Student: The target is the Protein DA1-like domain-containing protein from Lentzea waywayandensis.

Target sequence: MTHSWQHSTTVAGIDVVRGLTRARFGATVAHEIGHAWLIQRGALVTDPVLVEGTCEVFASAWLKRQPGSYPGALREAMWTNPDQVYGEGYRRVREAVVRKGIHPVLHSLCTSGTLP

Starting minibinder: EPRILLKRMRIRPPDEDDDDDDPNFIDIEIYEVDGEVQLEITGPRAILEEFLQDIIDDADDFGFPIEIRIRTSDTLTVIITFDGNGRLRIRRR

Predicted structure:
Amino acid sequence: MTHSWQHSTTVAGIDVVRGLTRARFGATVAHEIGHAWLIQRGALVTDPVLVEGTCEVFASAWLKRQPGSYPGALREAMWTNPDQVYGEGYRRVREAVVRKGIHPVLHSLCTSGTLP
Amino acid sequence: EPRILLKRMRIRPPDEDDDDDDPNFIDIEIYEVDGEVQLEITGPRAILEEFLQDIIDDADDFGFPIEIRIRTSDTLTVIITFDGNGRLRIRRR
Repeated sequence: MTHSWQHSTTVAGIDVVRGLTRARFGATVAHEIGHAWLIQRGALVTDPVLVEGTCEVFASAWLKRQPGSYPGALREAMWTNPDQVYGEGYRRVREAVVRKGIHPVLHSLCTSGTLP
Repeated sequence: EPRILLKRMRIRPPDEDDDDDDPNFIDIEIYEVDGEVQLEITGPRAILEEFLQDIIDDADDFGFPIEIRIRTSDTLTVIITFDGNGRLRIRRR
């Protein structure tokens, strides 16, 4: 039950047979909520690395609240993802959130398009 | 009322030979309507109904007033609206 994730009009796989599908589905929706949030705020960030990294932080925050061990494993996979946009973006934004908190990071992305 | 599609993502189940006609797709779409942003989720009823509970449990973390619409693959349409305090309002049609 291995999936590749894609957050556009192309293919992303979900295993719908088990509860694992629910965690991946929820993480995907939370990621897309991140996009909607940035758009609604008129955020100045346009760098796809930072945009997708921020959306991955939305997904990670949702996964952190989910019960069981699988959501944690998915968060670890996100942290170690070798992709230069989604993985690197997640690491950069998450590290900024650890240092500064979520609200200053989101504010900086909205008002200057950069991490603080 | 014209809706402008801003972003679309499609989630599909694991590969099978006839995946092109698979009715189990979940579409996540972001629209602009009259200067406001809407997120619409369409897909199989059973999956989306389970997801609603998780959204309700996590609404406080989003802390923003954005309308989320969930549409099932049957006649049921579910619309989720987050208010400015992150509370959900759910409507069924």

Every structure and outcome here is a computed prediction, with no binding measurements behind it.

What outcome would you anticipate from Lys7Arg in the binder?

Tutor: A predicted improvement, so this becomes the working design. On the first strand, arginine keeps lysine's salt bridge to target Glu32 and its packing against Glu32 and His35. It adds a hydrogen bond to that histidine, which may explain the gain, though the binder also shifts.

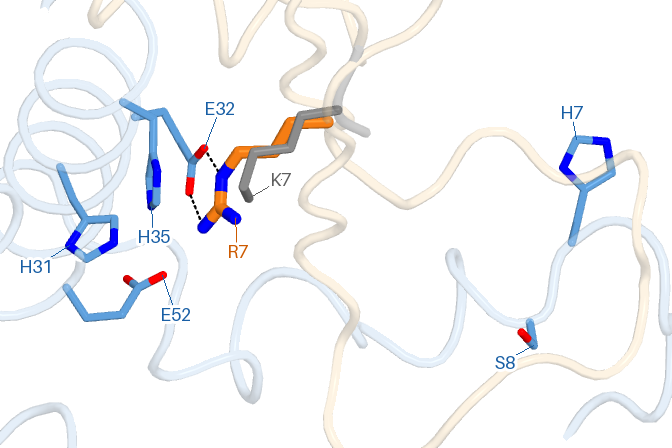
Lys7Arg near target Glu32, His35 and Glu52, with the old side chain gray, the new one orange and target residues blue. These views use one predicted model apiece and draw its polar contacts as dashes; the discussion ignores those that don't recur across predictions.

Student: Is Ile11Arg + Phe64Thr deleterious?

Tutor: Yes, severely, in the prediction, and no reliable binding arrangement emerges. Binder Ile11 rests against target Phe25 and Thr28, and binder Phe64, in a loop, against target Ile33 and Trp37. Polar replacements probably suit these largely nonpolar patches poorly, but their separate effects are unresolved.

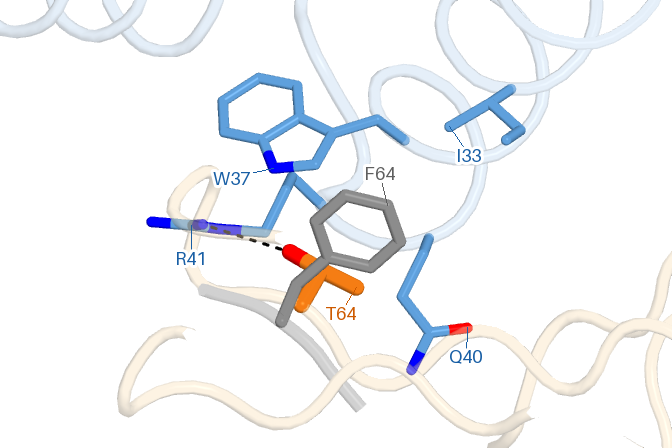
Phe64Thr beside target Ile33, Trp37, Gln40 and Arg41.

Student: Up, down or flat: how does Val37Phe affect binding?

Tutor: Predicted binding goes sharply down. Valine, on the third strand, fits against target Ala36, Ile39 and Gln40, with a backbone hydrogen bond to Gln40. The variant cannot be placed with confidence, suggesting that the ring is too bulky here.

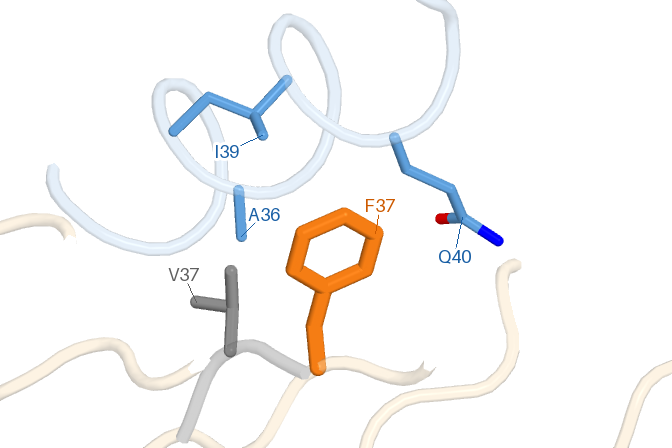
Val37Phe beside target Ala36, Ile39 and Gln40.

Student: Would you tag Ile30Asp + Phe51Trp better, worse or a tie?

Tutor: Far worse as modelled, with no dependable pose. Binder Ile30, on the second strand, touches target His35 and Ala36, while Phe51, on the binder's helix, touches target Arg22 and Phe25. Burying a charge or enlarging the ring could each be responsible.

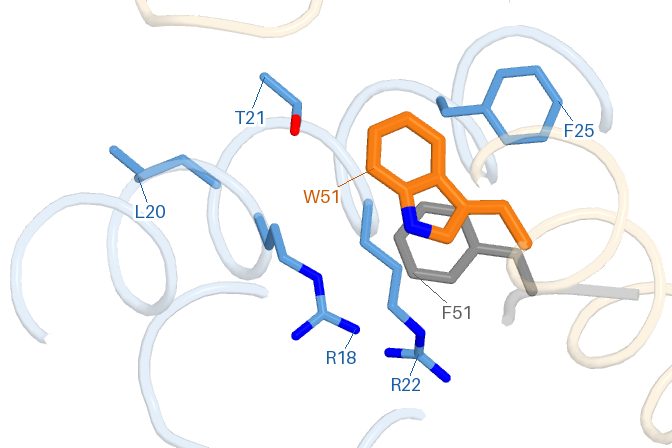
Phe51Trp near target Thr21, Arg22 and Phe25.

Student: What would you expect from Leu39Met?

Tutor: A decline in predicted binding. Both side chains reach from the third strand to target Glu32 and Ile33. The binder shifts, but the contacts do not explain the loss.

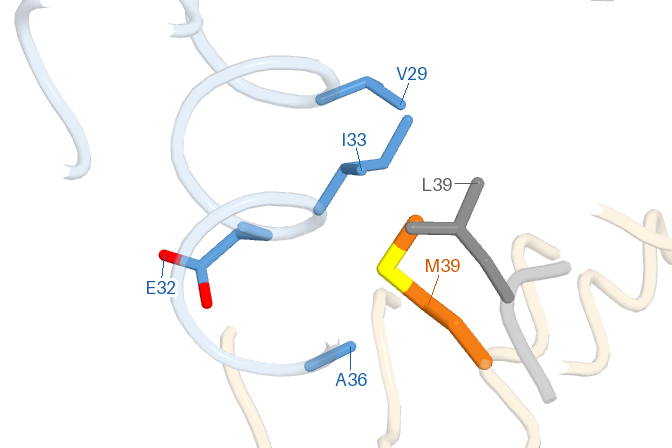
Leu39Met among target Val29, Glu32, Ile33 and Ala36.

Student: Does Asp17Tyr harm binding?

Tutor: Yes, it is predicted to. This loop aspartate only grazes target Trp5, and tyrosine, in a shifted pose, only grazes target Arg22. Such faint contacts offer no clear reason.

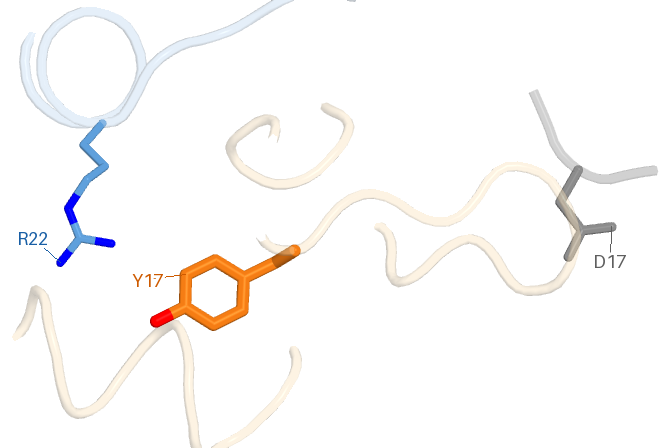
Asp17Tyr near target Arg22, with the old binder laid onto the new pose.

Student: Up, down or flat for Ile11Gln?

Tutor: Steeply down, by prediction. Isoleucine on the first strand covers target Phe25 and Thr28, whereas glutamine leaves the binder's placement uncertain. As a lone substitution, it suggests that this position needs a nonpolar side chain.

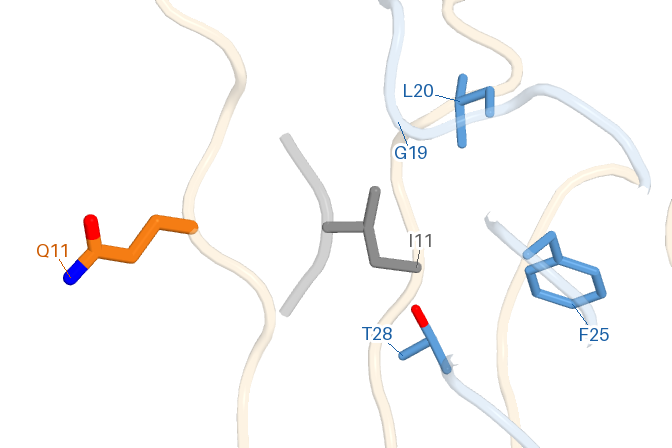
Ile11Gln near target Phe25 and Thr28, with the variant laid onto the earlier pose.

Student: Better, worse or tie for Leu39Val?

Tutor: Worse, as computed. The binder shifts, and valine gives up leucine's contacts with target Glu32 and Ile33, merely brushing Ala36. Since methionine also loses, leucine's particular shape may matter more than greasiness alone.

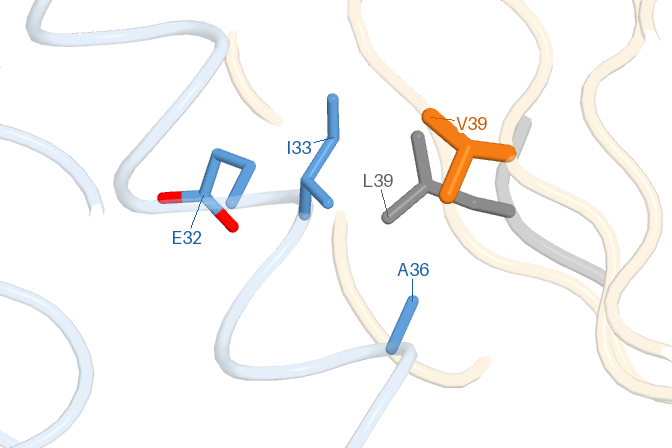
Leu39Val beside target Glu32, Ile33 and Ala36.

Student: What do you anticipate for Arg7Ser?

Tutor: A large predicted decline, with no trustworthy pose. Serine is short and uncharged, so it presumably cannot replace arginine's salt bridge to target Glu32 or reach His35 to pack and hydrogen-bond.

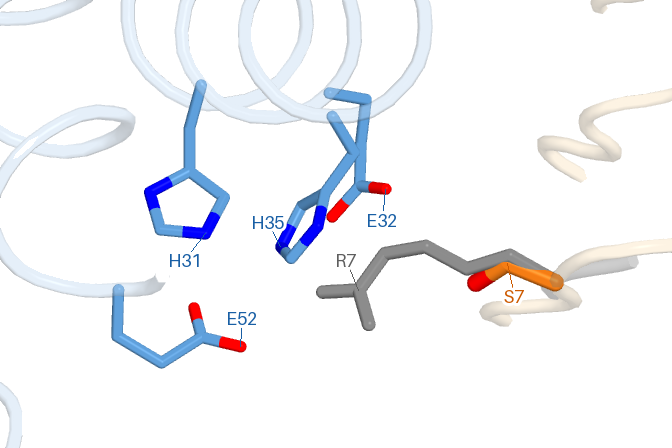
Arg7Ser near target Glu32, His35 and Glu52, with the variant laid onto the earlier pose.

Student: Is Ile26Leu + Asp58Phe deleterious?

Tutor: No, it is predicted to be advantageous, and both substitutions join Arg7 in the working design. Asp58, on the binder's helix, hydrogen-bonds to target Trp62 and Gln66 and pairs with Arg65. Phenylalanine trades those polar links for packing against target Ala30, Ile33, Phe58 and Ala61, while still touching Trp62.

On the second strand, binder Leu26 keeps isoleucine's contact with target Phe25. As the pose shifts, binder Ile47 replaces Leu48 against that ring. Filling the hydrophobic patch at binder position 58 is a plausible explanation, but neither substitution is tested alone.

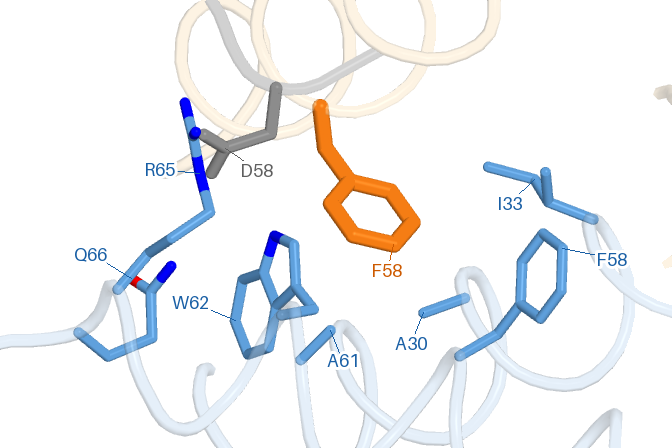
Asp58Phe among target Ala30, Ile33, Phe58, Ala61 and Trp62.

Student: Does Ile11Lys send binding up, down or leave it flat?

Tutor: Down, in the prediction. Isoleucine touches target Phe25, but lysine finds no lasting partner. Binder Arg7 also loses its salt bridge to target Glu32 and its hydrogen bond to His35. Binder Arg8 picks up that glutamate and binder Leu6 meets the histidine, apparently without making up the difference.

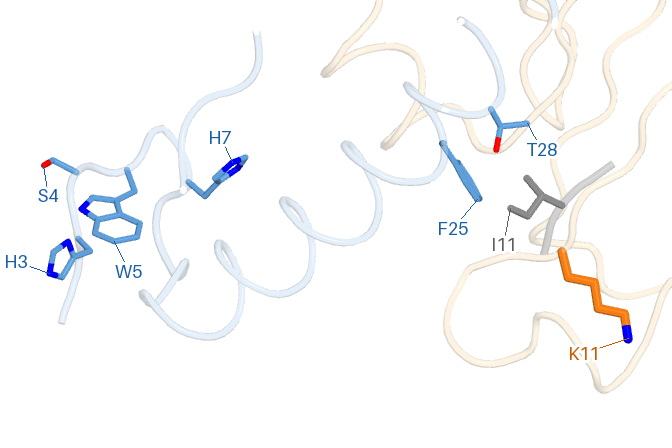
Ile11Lys near target Trp5, Phe25 and Thr28.

Student: How would you tag Leu6Phe: better, worse or tie?

Tutor: Far worse, as modelled. Leucine on the first strand leans on target Ile39, while phenylalanine holds no stable contact, and binder Ile30 loses target Ala36. The larger ring may fit poorly and disturb nearby packing.

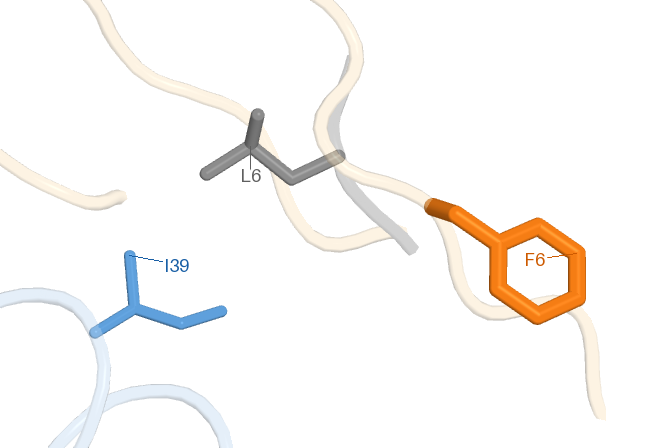
Leu6Phe beside target Ile39.

Student: What outcome would Pro65Thr bring?

Tutor: Essentially no predicted change, so the working design keeps proline. This loop residue only skims target Gln40, and threonine has no consistent contact. The pose shifts, bringing binder Leu26, Leu39 and Phe64 against target Val29, Ala36 and Ile33, respectively, without a net benefit.

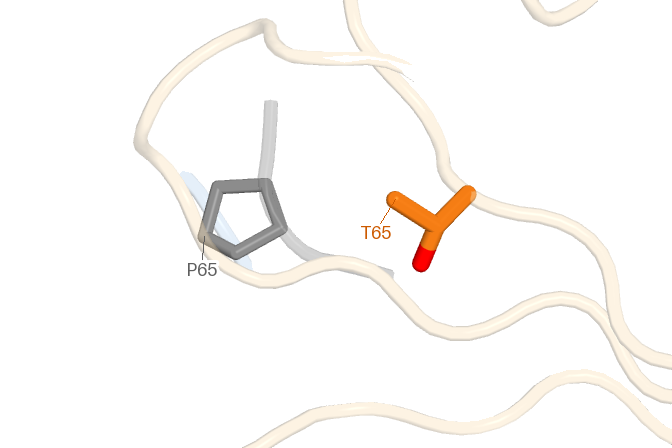
Pro65Thr, with the old binder laid onto the new pose and no target residue close enough to draw.

Student: Is Met9Gln + Asp54Ile harmful to binding?

Tutor: Yes, it is computed to be. On the first strand, glutamine touches target Glu32 as methionine does. On the helix, isoleucine keeps aspartate's contact with target Trp62 but loses the salt bridge to Arg22, and binder Phe51 also parts from that arginine. The lost charge pair may matter, though either substitution could contribute.

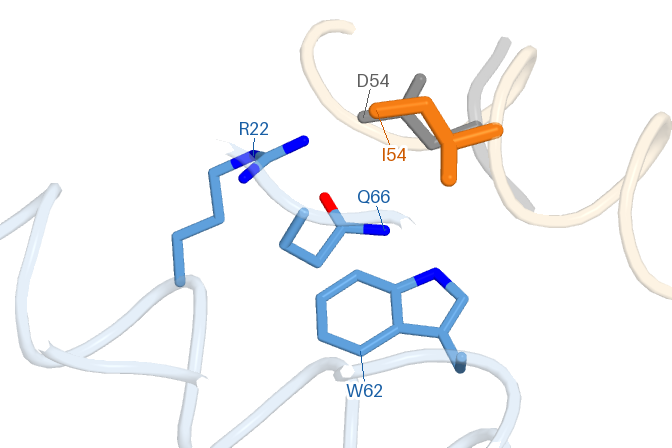
Asp54Ile near target Arg22, Trp62 and Gln66.

Student: Up, down or flat with Phe51Leu?

Tutor: Predicted binding goes strongly up, and Leu51 enters the working design. Leucine retains phenylalanine's contacts with target Arg22 and Phe25 and adds Gly26 and Trp62. The smaller side chain probably lets the helix settle closer over the glycine.

Elsewhere, binder Arg7 gains a salt bridge to target Glu52, and binder Pro44 and Phe64 meet target Phe25 and Ile33, respectively. Binder Leu39, however, lets go of target Glu32 and Ile33.

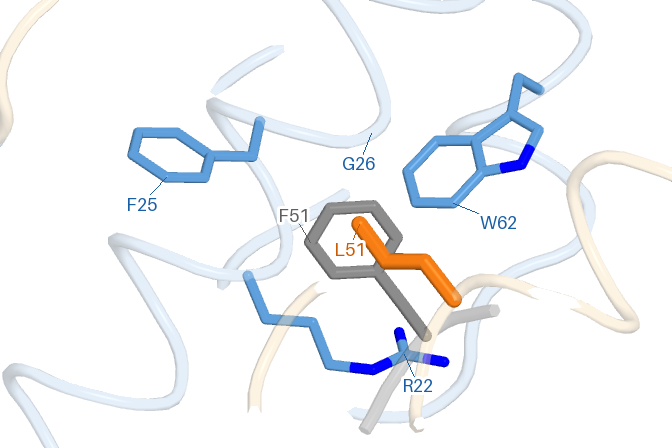
Phe51Leu among target Arg22, Phe25, Gly26 and Trp62.

Student: Is Met9Thr better, worse or a tie?

Tutor: Worse, by prediction, even though threonine keeps methionine's packing on target Glu32 and adds a hydrogen bond to it. Binder Val37 and Leu39 regain contacts, but binder Phe58 loses target Arg65, and binder Phe64 loses target Ala36 and Gln40. Those losses may outweigh the gains, so an extra hydrogen bond is no guarantee of improvement.

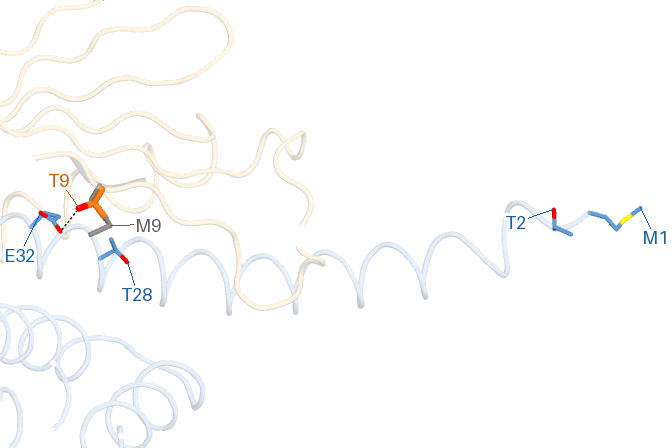
Met9Thr near target Thr28 and Glu32.

Student: Which design comes out best overall?

Tutor: The one carrying Lys7Arg + Ile26Leu + Phe51Leu + Asp58Phe. It is predicted to be far better than the start, with a confidently modelled interface.

Its sequence is: EPRILLRRMRIRPPDEDDDDDDPNFLDIEIYEVDGEVQLEITGPRAILEELLQDIIDFADDFGFPIEIRIRTSDTLTVIITFDGNGRLRIRRR

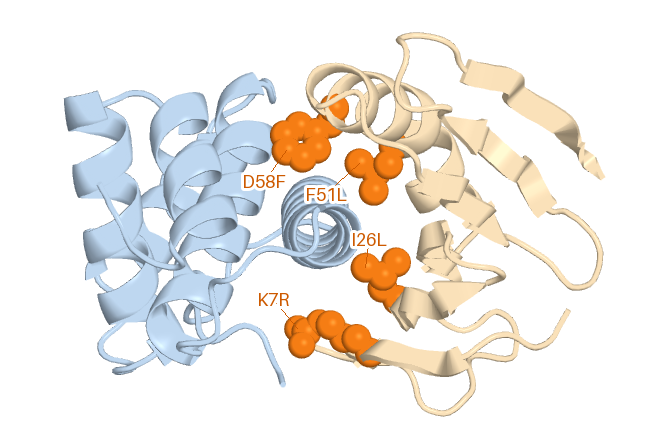
The whole final complex, with the target pale blue, the binder pale orange and side chains that differ from the start as orange spheres.

Student: What does this target want from a binder?

Tutor: The predictions favor a closely fitted hydrophobic face laid over the target's helices. Binder Ile11, Leu26, Ile47 and Leu51 gather around target Phe25, with leucine preferred to phenylalanine at 51. Binder Phe58, introduced together with Leu26, fills the patch around target Ile33 and Trp62. Binder Leu6, Ile30, Val37 and Phe64 cover the stretch from target His35 to Gln40.

Around that face, they favor complementary charges: binder Arg7 against target Glu32 and Glu52, binder Glu50 and Asp54 against target Arg22, and binder Asp61 against target Arg65.

On the binder, they disfavor polar or charged residues at 11, serine at 7 and phenylalanine at 6 or 37. They also favor keeping Met9, Asp17 and Leu39, although direct contacts explain those preferences less well.